The target, sulfur relay protein TusB/DsrH from Marinomonas (possibly one domain of it): MTLHQINQLSYSNDTESLWQQSLKQGDAVLLIEEAILRLTQVHSTHMTSLEEKHIRLYYLQRDAEAYGIEPSLGQALSDTEWVELTFSAPSHISW

The starting nanobody (VHH): QVQLVESGGGMVQPGGSLRLSCAASGFLIILYYMSWVRRAPGKGPEWVSDITAKKGYTYYADSVKGRFTISRDNAKNTLYLQMNSLKPEDTALYYCVKYVGFISYENSSWGQGTQVTVSS

Co-folded model of the target and the binder:
Amino acid sequence: MTLHQINQLSYSNDTESLWQQSLKQGDAVLLIEEAILRLTQVHSTHMTSLEEKHIRLYYLQRDAEAYGIEPSLGQALSDTEWVELTFSAPSHISW
Amino acid sequence: QVQLVESGGGMVQPGGSLRLSCAASGFLIILYYMSWVRRAPGKGPEWVSDITAKKGYTYYADSVKGRFTISRDNAKNTLYLQMNSLKPEDTALYYCVKYVGFISYENSSWGQGTQVTVSS
Repeated sequence: MTLHQINQLSYSNDTESLWQQSLKQGDAVLLIEEAILRLTQVHSTHMTSLEEKHIRLYYLQRDAEAYGIEPSLGQALSDTEWVELTFSAPSHISW
Repeated sequence: QVQLVESGGGMVQPGGSLRLSCAASGFLIILYYMSWVRRAPGKGPEWVSDITAKKGYTYYADSVKGRFTISRDNAKNTLYLQMNSLKPEDTALYYCVKYVGFISYENSSWGQGTQVTVSS
């Protein structure tokens, strides 16, 4: 099981395809930095579909606060919880 | 601070039903992924069911699909597990779990558990 850390709202088409195709049931996705904007209404349909497929969705609370958004899906993480998530992952990929 | 109190376990015959409850305090249950996990005698922890933060999507282990239903009442801050068509292999100590991270529940908050025994 893999933690996928995503830090951009949109990567190149090839990279977007690759990280999404790399997802397996039971994986987790962590949104940080600009990627927090994937949780706004305009972008959130794809993120909702990940949770529907039993891919766990996390985001950094500090980044949500910095962008002034209050996401309607996913679990907010403190900085301490971010560390715990990273150490608990059997493997992880920062994209 | 964080407390989880499971209840509703008991002894039932095969084919019977039970509803487990997990009262949470110290945090809002809607904000976290929550799980039911069970431990059979002499076995390690086995994941049973998840409910996602906020949206509340639900997932089940193959061994319980169609028989068990996870739910929550956010106003009561309580998680439930409805267990129908119980089998002897469902005999276990059942825990509700608040967690962050993968599979490893060592860094998670656990309740005391409630015993379910299915036998004739």

The site ran from a target helix carrying Thr48, Glu51 and Glu52, across strands bearing Arg56, Tyr58 and Gln75, to the helix with Glu81, Glu84 and Leu85. It also took in the target's Pro71 to Gly74 loop and a largely nonpolar patch around Met1, Leu3, Ala28, Ala89 and Pro90. Numbering is sequential along each chain, with no antibody scheme. All structures and changes in binding were computed, and none was measured.

With A53P, predicted binding improved. The binder's Ala53, in CDR2, had rested against target Gln75, and proline kept that contact while also reaching target Gly74. Meanwhile binder Lys54 stopped packing against that glycine, and binder Phe102 lost a backbone hydrogen bond to target Ser88. Proline adds nonpolar surface and restricts the backbone, so it may have steadied the loop in a useful shape. This mutant became the running best.

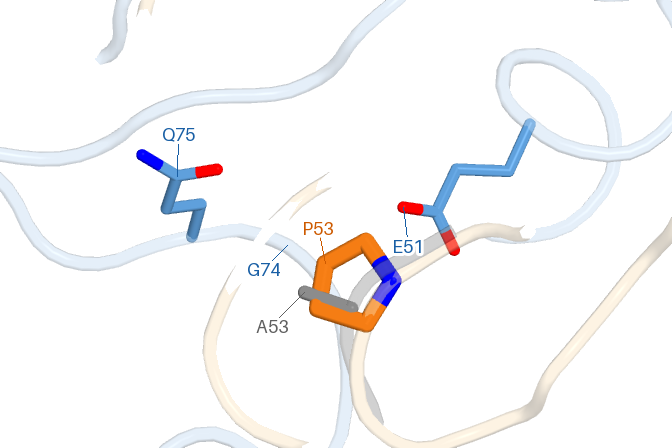
A53P beside target Glu51, Gly74 and Gln75, with the old side chain in gray, the new one in orange and target residues in blue. Only one of the repeated predictions is pictured each time, with dashes for its possible hydrogen bonds; the text goes by what most predictions agree on, which may be fewer bonds.

With Y59T and F102V, the mutant ranked below the running best in predicted binding. The binder's Tyr59, in CDR2, had hydrogen-bonded to the backbone of target Glu51 and Glu52, whereas the shorter threonine reached only target His54, with which it formed a hydrogen bond. In CDR3, Val102 kept target Met1 and Leu85 and picked up Ala28, but lost Leu3, Ala89 and Pro90. Either loss of reach could have been responsible, and neither substitution was kept.

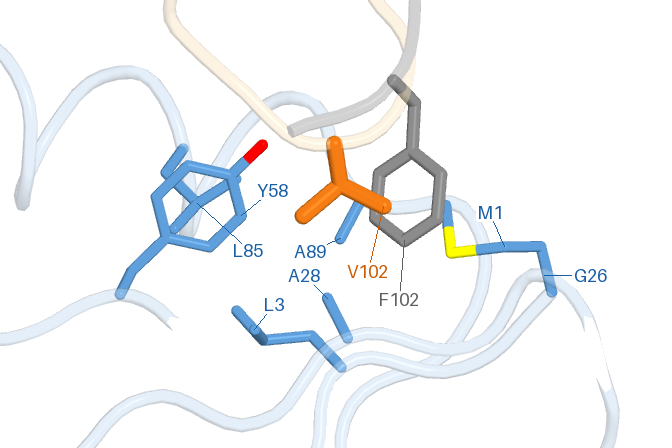
F102V among target Met1, Leu3, Ala28, Leu85 and Ala89.

When G101L was introduced, the computed verdict was impaired binding. Gly101 in CDR3 had made a backbone hydrogen bond to target Tyr58. Leucine lost it and only grazed target Leu85 and Ser88, while the binder's neighboring Phe102 came off that same Leu85. The loop probably relied on glycine's small size or flexibility to lie close to the strand, and glycine stayed.

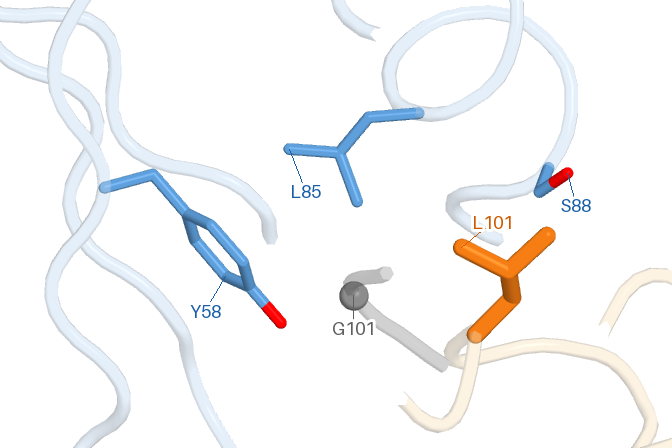
G101L with target Tyr58, Leu85 and Ser88.

When Y33L and V100L were applied, the modelled interaction weakened sharply. Tyr33 in CDR1 had lain against target Arg56, Tyr58 and Gln75 and hydrogen-bonded to Glu51 and the Leu57 backbone. Leucine retained only the Arg56 contact and a backbone bond to Gln75. In CDR3, Leu100 touched target Glu81 just as valine had. The contacts pointed to the missing tyrosine ring and hydroxyl as the likelier cause, though the two substitutions were not separated. The pair was dropped.

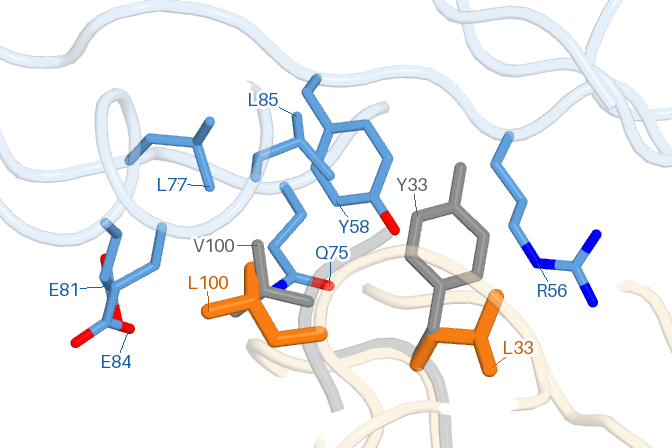
Y33L and V100L with target Arg56, Tyr58, Gln75, Glu81 and Leu85.

Once the binder took on I29V and F102I, its engagement with the target was predicted to suffer. Position 29 in CDR1 had no lasting target contact with either side chain. Ile102 sat against target Met1, Leu3, Ala28 and Ala89 but no longer reached Leu85 or Pro90, although binder Ile103 picked up the proline. A branched side chain may have covered this patch less well than a flat ring, but an indirect effect of I29V remained possible. Neither was carried forward.

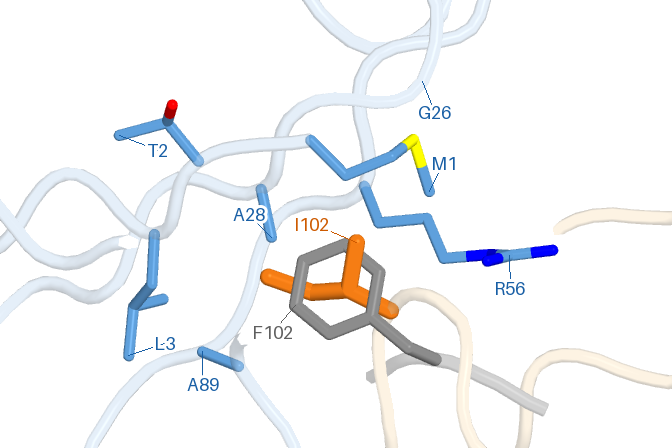
F102I against target Met1, Leu3, Ala28 and Ala89.

With G101N and F102Q, predicted binding weakened. The binder's Asn101 met target Glu84 and Leu85 but lacked glycine's backbone bond to Tyr58, and Gln102 merely brushed target Leu85. New contacts from binder Tyr99 and Ile103 apparently did not compensate. A polar amide is a poor match for a nonpolar patch, though losing the glycine could also have hurt. The running best was unchanged.

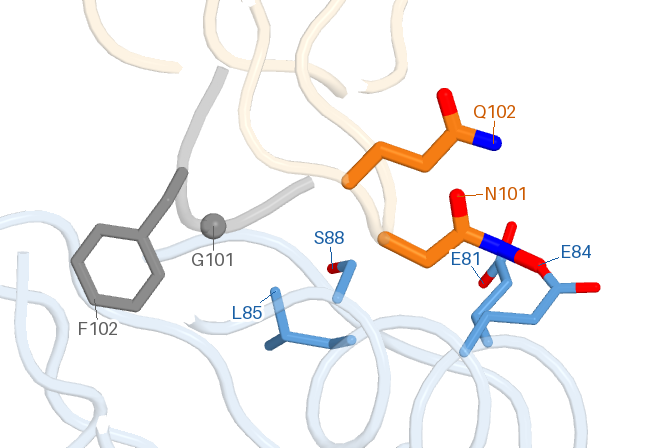
G101N and F102Q near target Glu81, Glu84, Leu85 and Ser88, with the old binder laid onto the new pose.

With K55R and V100L, the mutant ranked above the running best in predicted binding. Lys55 in CDR2 had touched only target Leu73. Arginine kept that contact, reached target Thr48 and formed salt bridges with Glu51 and Glu52, a natural pairing for its positive charge. Binder Leu100 now extended beyond target Glu81 to Tyr58 and Leu85. Some contacts were lost, including the bond from binder Tyr33 to target Glu51. The gain could have come from charge pairing, added packing or both, and both substitutions were carried forward.

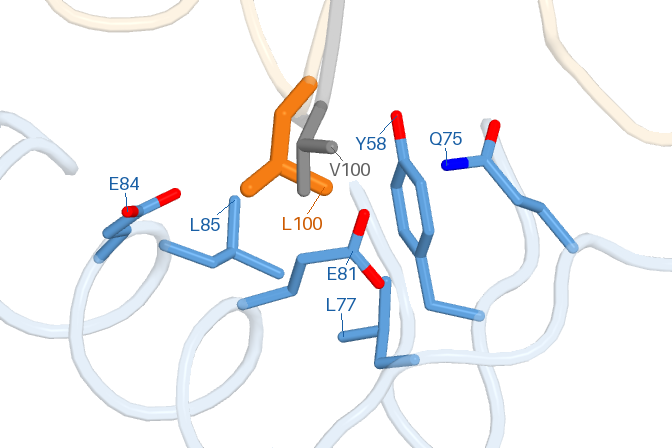
V100L among target Tyr58, Glu81, Glu84 and Leu85.

When S104N was introduced, the prediction was essentially no change in binding. Neither serine nor asparagine at this CDR3 position held a steady contact with the target, which probably explained the indifference. Binder Phe102 gained target Thr2, Leu3 and Ala28 and left Ser88, with no evident benefit. The running best kept its serine.

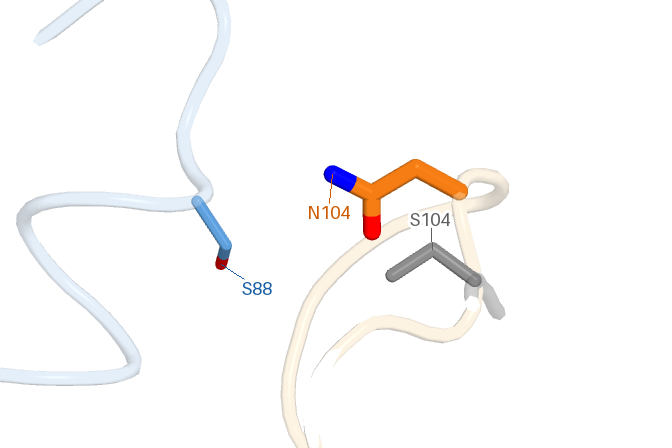
S104N with target Ser88.

When K54M and L100Y were applied, the computed hold on the target became far weaker. Lys54 in CDR2 had hydrogen-bonded to target Tyr59 and to the backbone of Pro71 and Gly74. Methionine has no side-chain donor and was left touching only target Ser72. Binder Tyr100 gained a hydrogen bond to target Glu84 but gave up Tyr58 and Leu85, and binder Arg55 lost its salt bridge to target Glu51. Removing the lysine's amino group was a plausible cause, though the tyrosine may have contributed. Both were discarded.

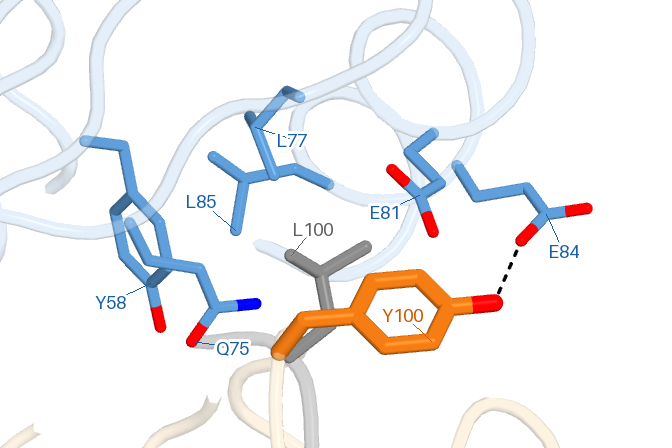
L100Y with target Tyr58, Glu81, Glu84 and Leu85.

Once the binder took on L31K and Y32N, its predicted engagement was about the same. Position 31 in CDR1 only skimmed target Gln75, as leucine or as lysine. Binder Asn32 kept tyrosine's contact with that glutamine and added a hydrogen bond. Elsewhere, gains and losses may have cancelled: binder Tyr33 regained its bond to target Glu51, for example, while binder Arg55 lost its salt bridge there. The pair was not adopted.

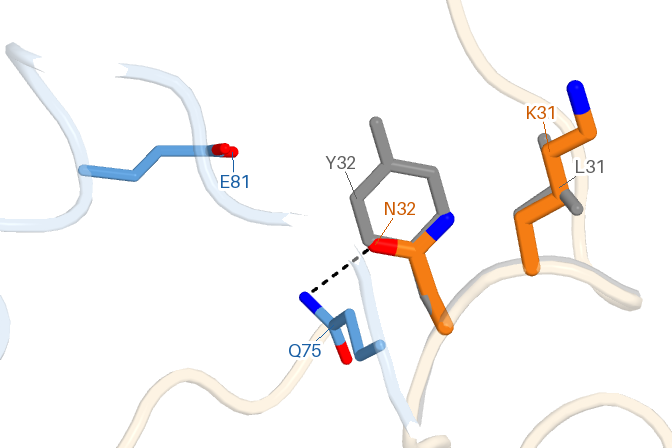
L31K and Y32N near target Gln75 and Glu81.

With T52S and S108A, modelled binding improved. Ser52 in CDR2 lay against target Glu51 as threonine had, and position 108 in CDR3 had no stable target contact before or after. The differences appeared elsewhere, as binder Tyr33, Ser35 and Arg55 gained hydrogen bonds to target Glu51, Arg56 and Ser72, respectively. Losses included the salt bridge from binder Arg55 to target Glu51. Smaller side chains may have let the loops settle differently, but the contacts offered no clear explanation. Both substitutions joined the running best.

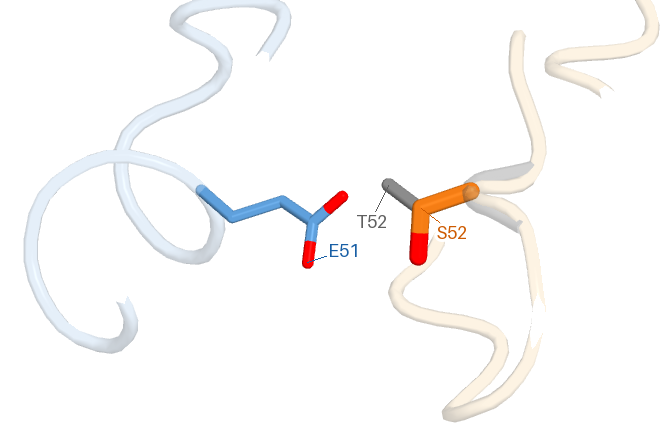
T52S next to target Glu51.

With L100K, the mutant ranked alongside the running best in predicted binding. Binder Leu100 had packed against target Tyr58, Glu81, Glu84 and Leu85, whereas lysine scarcely reached Glu84 and formed no salt bridge. Binder Ser35 and Tyr99 lost hydrogen bonds to target Arg56, while binder Tyr32 and Phe102 gained bonds to target Glu81 and Ser88, respectively. The even result suggested that leucine's packing was dispensable when other contacts could adjust. Leucine nevertheless stayed.

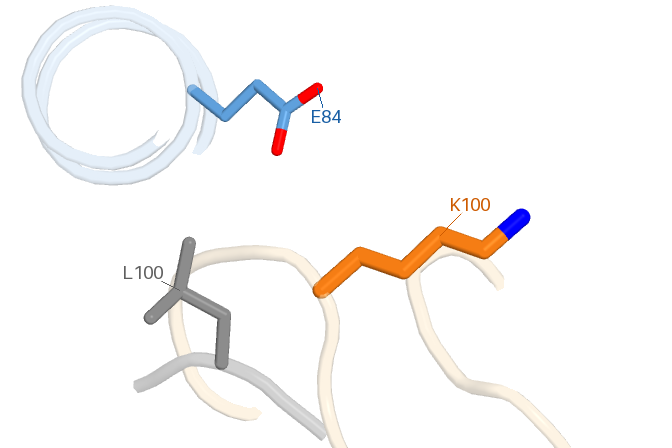
L100K near target Glu84, with the old binder laid onto the new pose.

When S52R and F102L were introduced, the computed verdict was severely impaired binding. The mutant could not be placed reliably on the target, so its contacts could not be read. Binder Ser52 had sat against target Glu51, and Phe102 had spanned the nonpolar patch. Arginine may have been too bulky despite its complementary charge, or leucine a poor stand-in for the ring, but both ideas were conjecture. The pair was rejected.

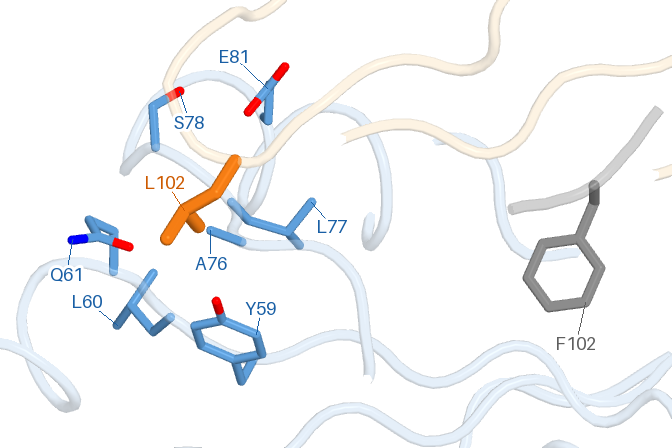
F102L with the mutant laid onto the earlier design's pose, showing target Tyr59, Leu60, Gln61, Leu77 and Glu81.

When Y33R and L100W were applied, the predicted interaction weakened greatly. Binder Arg33 found a hydrogen bond to target His54, but lost tyrosine's bonds to Glu51 and Leu57 and put a positive charge beside target Arg56. That target arginine also lost bonds to binder Ser35, Asp50 and the Tyr99 backbone. Binder Trp100 kept target Glu81, Glu84 and Leu85 but not Tyr58. Charge repulsion and a disrupted polar network seemed the likeliest explanation, although tryptophan's share was unknown. Neither was kept.

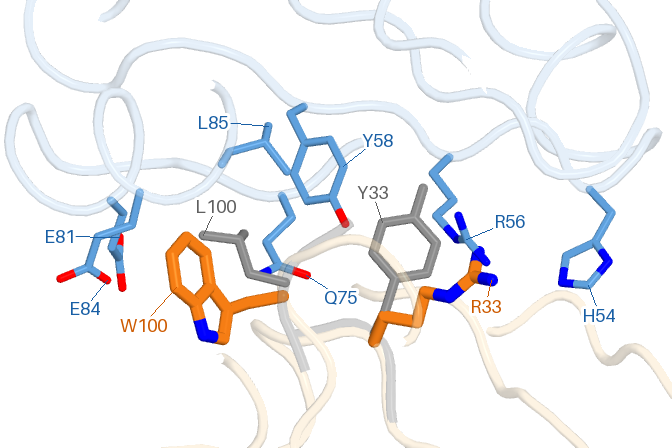
Y33R and L100W with target His54, Arg56, Tyr58, Glu81, Glu84 and Leu85.

Once the binder took on Y33L and L100N, its engagement was expected to be far poorer. No trustworthy bound arrangement emerged, so only the old contacts offered guidance. Leucine lacked the hydroxyl and ring that binder Tyr33 had presented to target Glu51, Leu57 and Tyr58, and asparagine put a polar group where binder Leu100 had met target Tyr58 and Leu85. Since position 100 had tolerated lysine, suspicion fell mainly on Y33L. The running best stood.

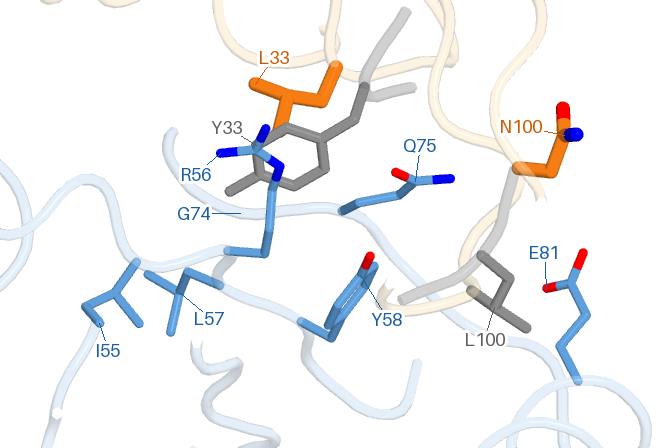
Y33L and L100N with target Arg56, Leu57, Tyr58, Gln75 and Glu81.

With L31F and N107T, predicted binding weakened. Binder Phe31 made only glancing contact with target Gln75, as leucine had. Asn107 in CDR3 had hydrogen-bonded to target Ser88, and threonine made no consistent contact in its place. Bonds from binder Ser35 and the Tyr99 backbone to target Arg56 also disappeared. Those polar losses could have accounted for the decline, though neither substitution was tested alone, and both were dropped.

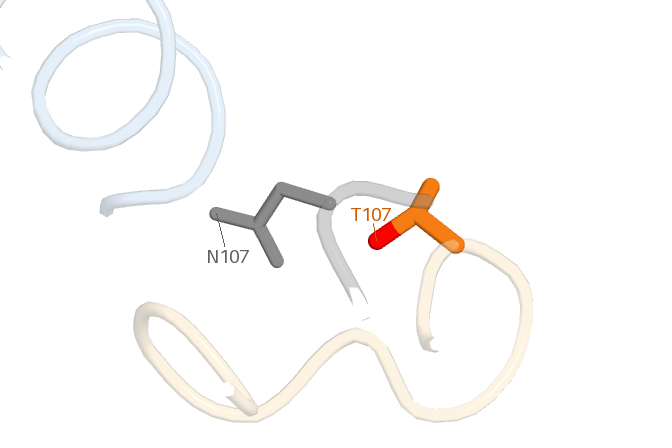
N107T with the old binder laid onto the new pose and no target residue close enough to draw.

The best design overall carried T52S, A53P, K55R, V100L and S108A. It ranked far above the start in predicted binding, and its interface was modelled with confidence.

Its sequence: QVQLVESGGGMVQPGGSLRLSCAASGFLIILYYMSWVRRAPGKGPEWVSDISPKRGYTYYADSVKGRFTISRDNAKNTLYLQMNSLKPEDTALYYCVKYLGFISYENASWGQGTQVTVSS

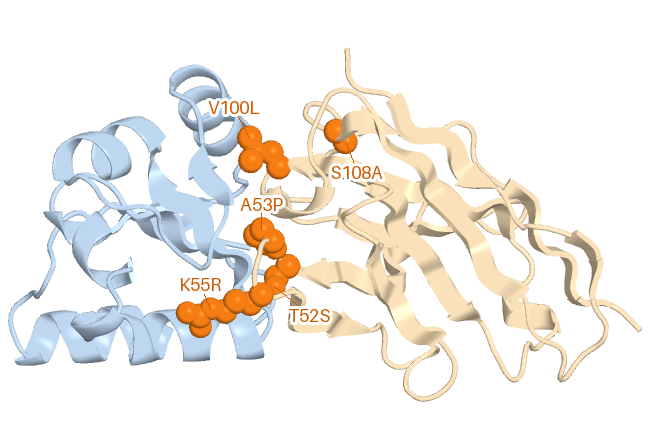
The whole final complex, with the target in pale blue, the binder in pale orange and side chains that differ from the start as orange spheres.

For this target, the predictions favored aromatic side chains at binder positions 33 and 102. Tyr33 combined ring packing on the target's central strands with hydrogen bonds, while Phe102 covered the nonpolar patch around target Met1, Leu3 and Ala89. Every mutant replacing either fared worse, although each also carried a second substitution. Glycine was favored at binder position 101, where the backbone bonded to target Tyr58.

In CDR2, the favored design had a small residue at 52, proline at 53, a lysine at 54 donating hydrogen bonds to the target loop, and tyrosines at 57 and 59 against the acidic helix. Binder Arg55 ended up hydrogen-bonded to target Thr48 and Ser72, so its earlier salt bridges did not appear essential. Binder Ser35, Asp50 and Tyr99 supplied polar partners for target Arg56, as binder Asn107 did for target Ser88. Leucine suited binder position 100, though lysine did about as well, and positions 31, 32 and 104 allowed some change.

The predictions argued against giving up either aromatic anchor, adding bulk at binder position 101 or placing a positive charge beside target Arg56. More tentatively, they disfavored a large side chain at binder position 52 and the loss of the hydrogen bonds made by binder Lys54, Tyr59 and Asn107.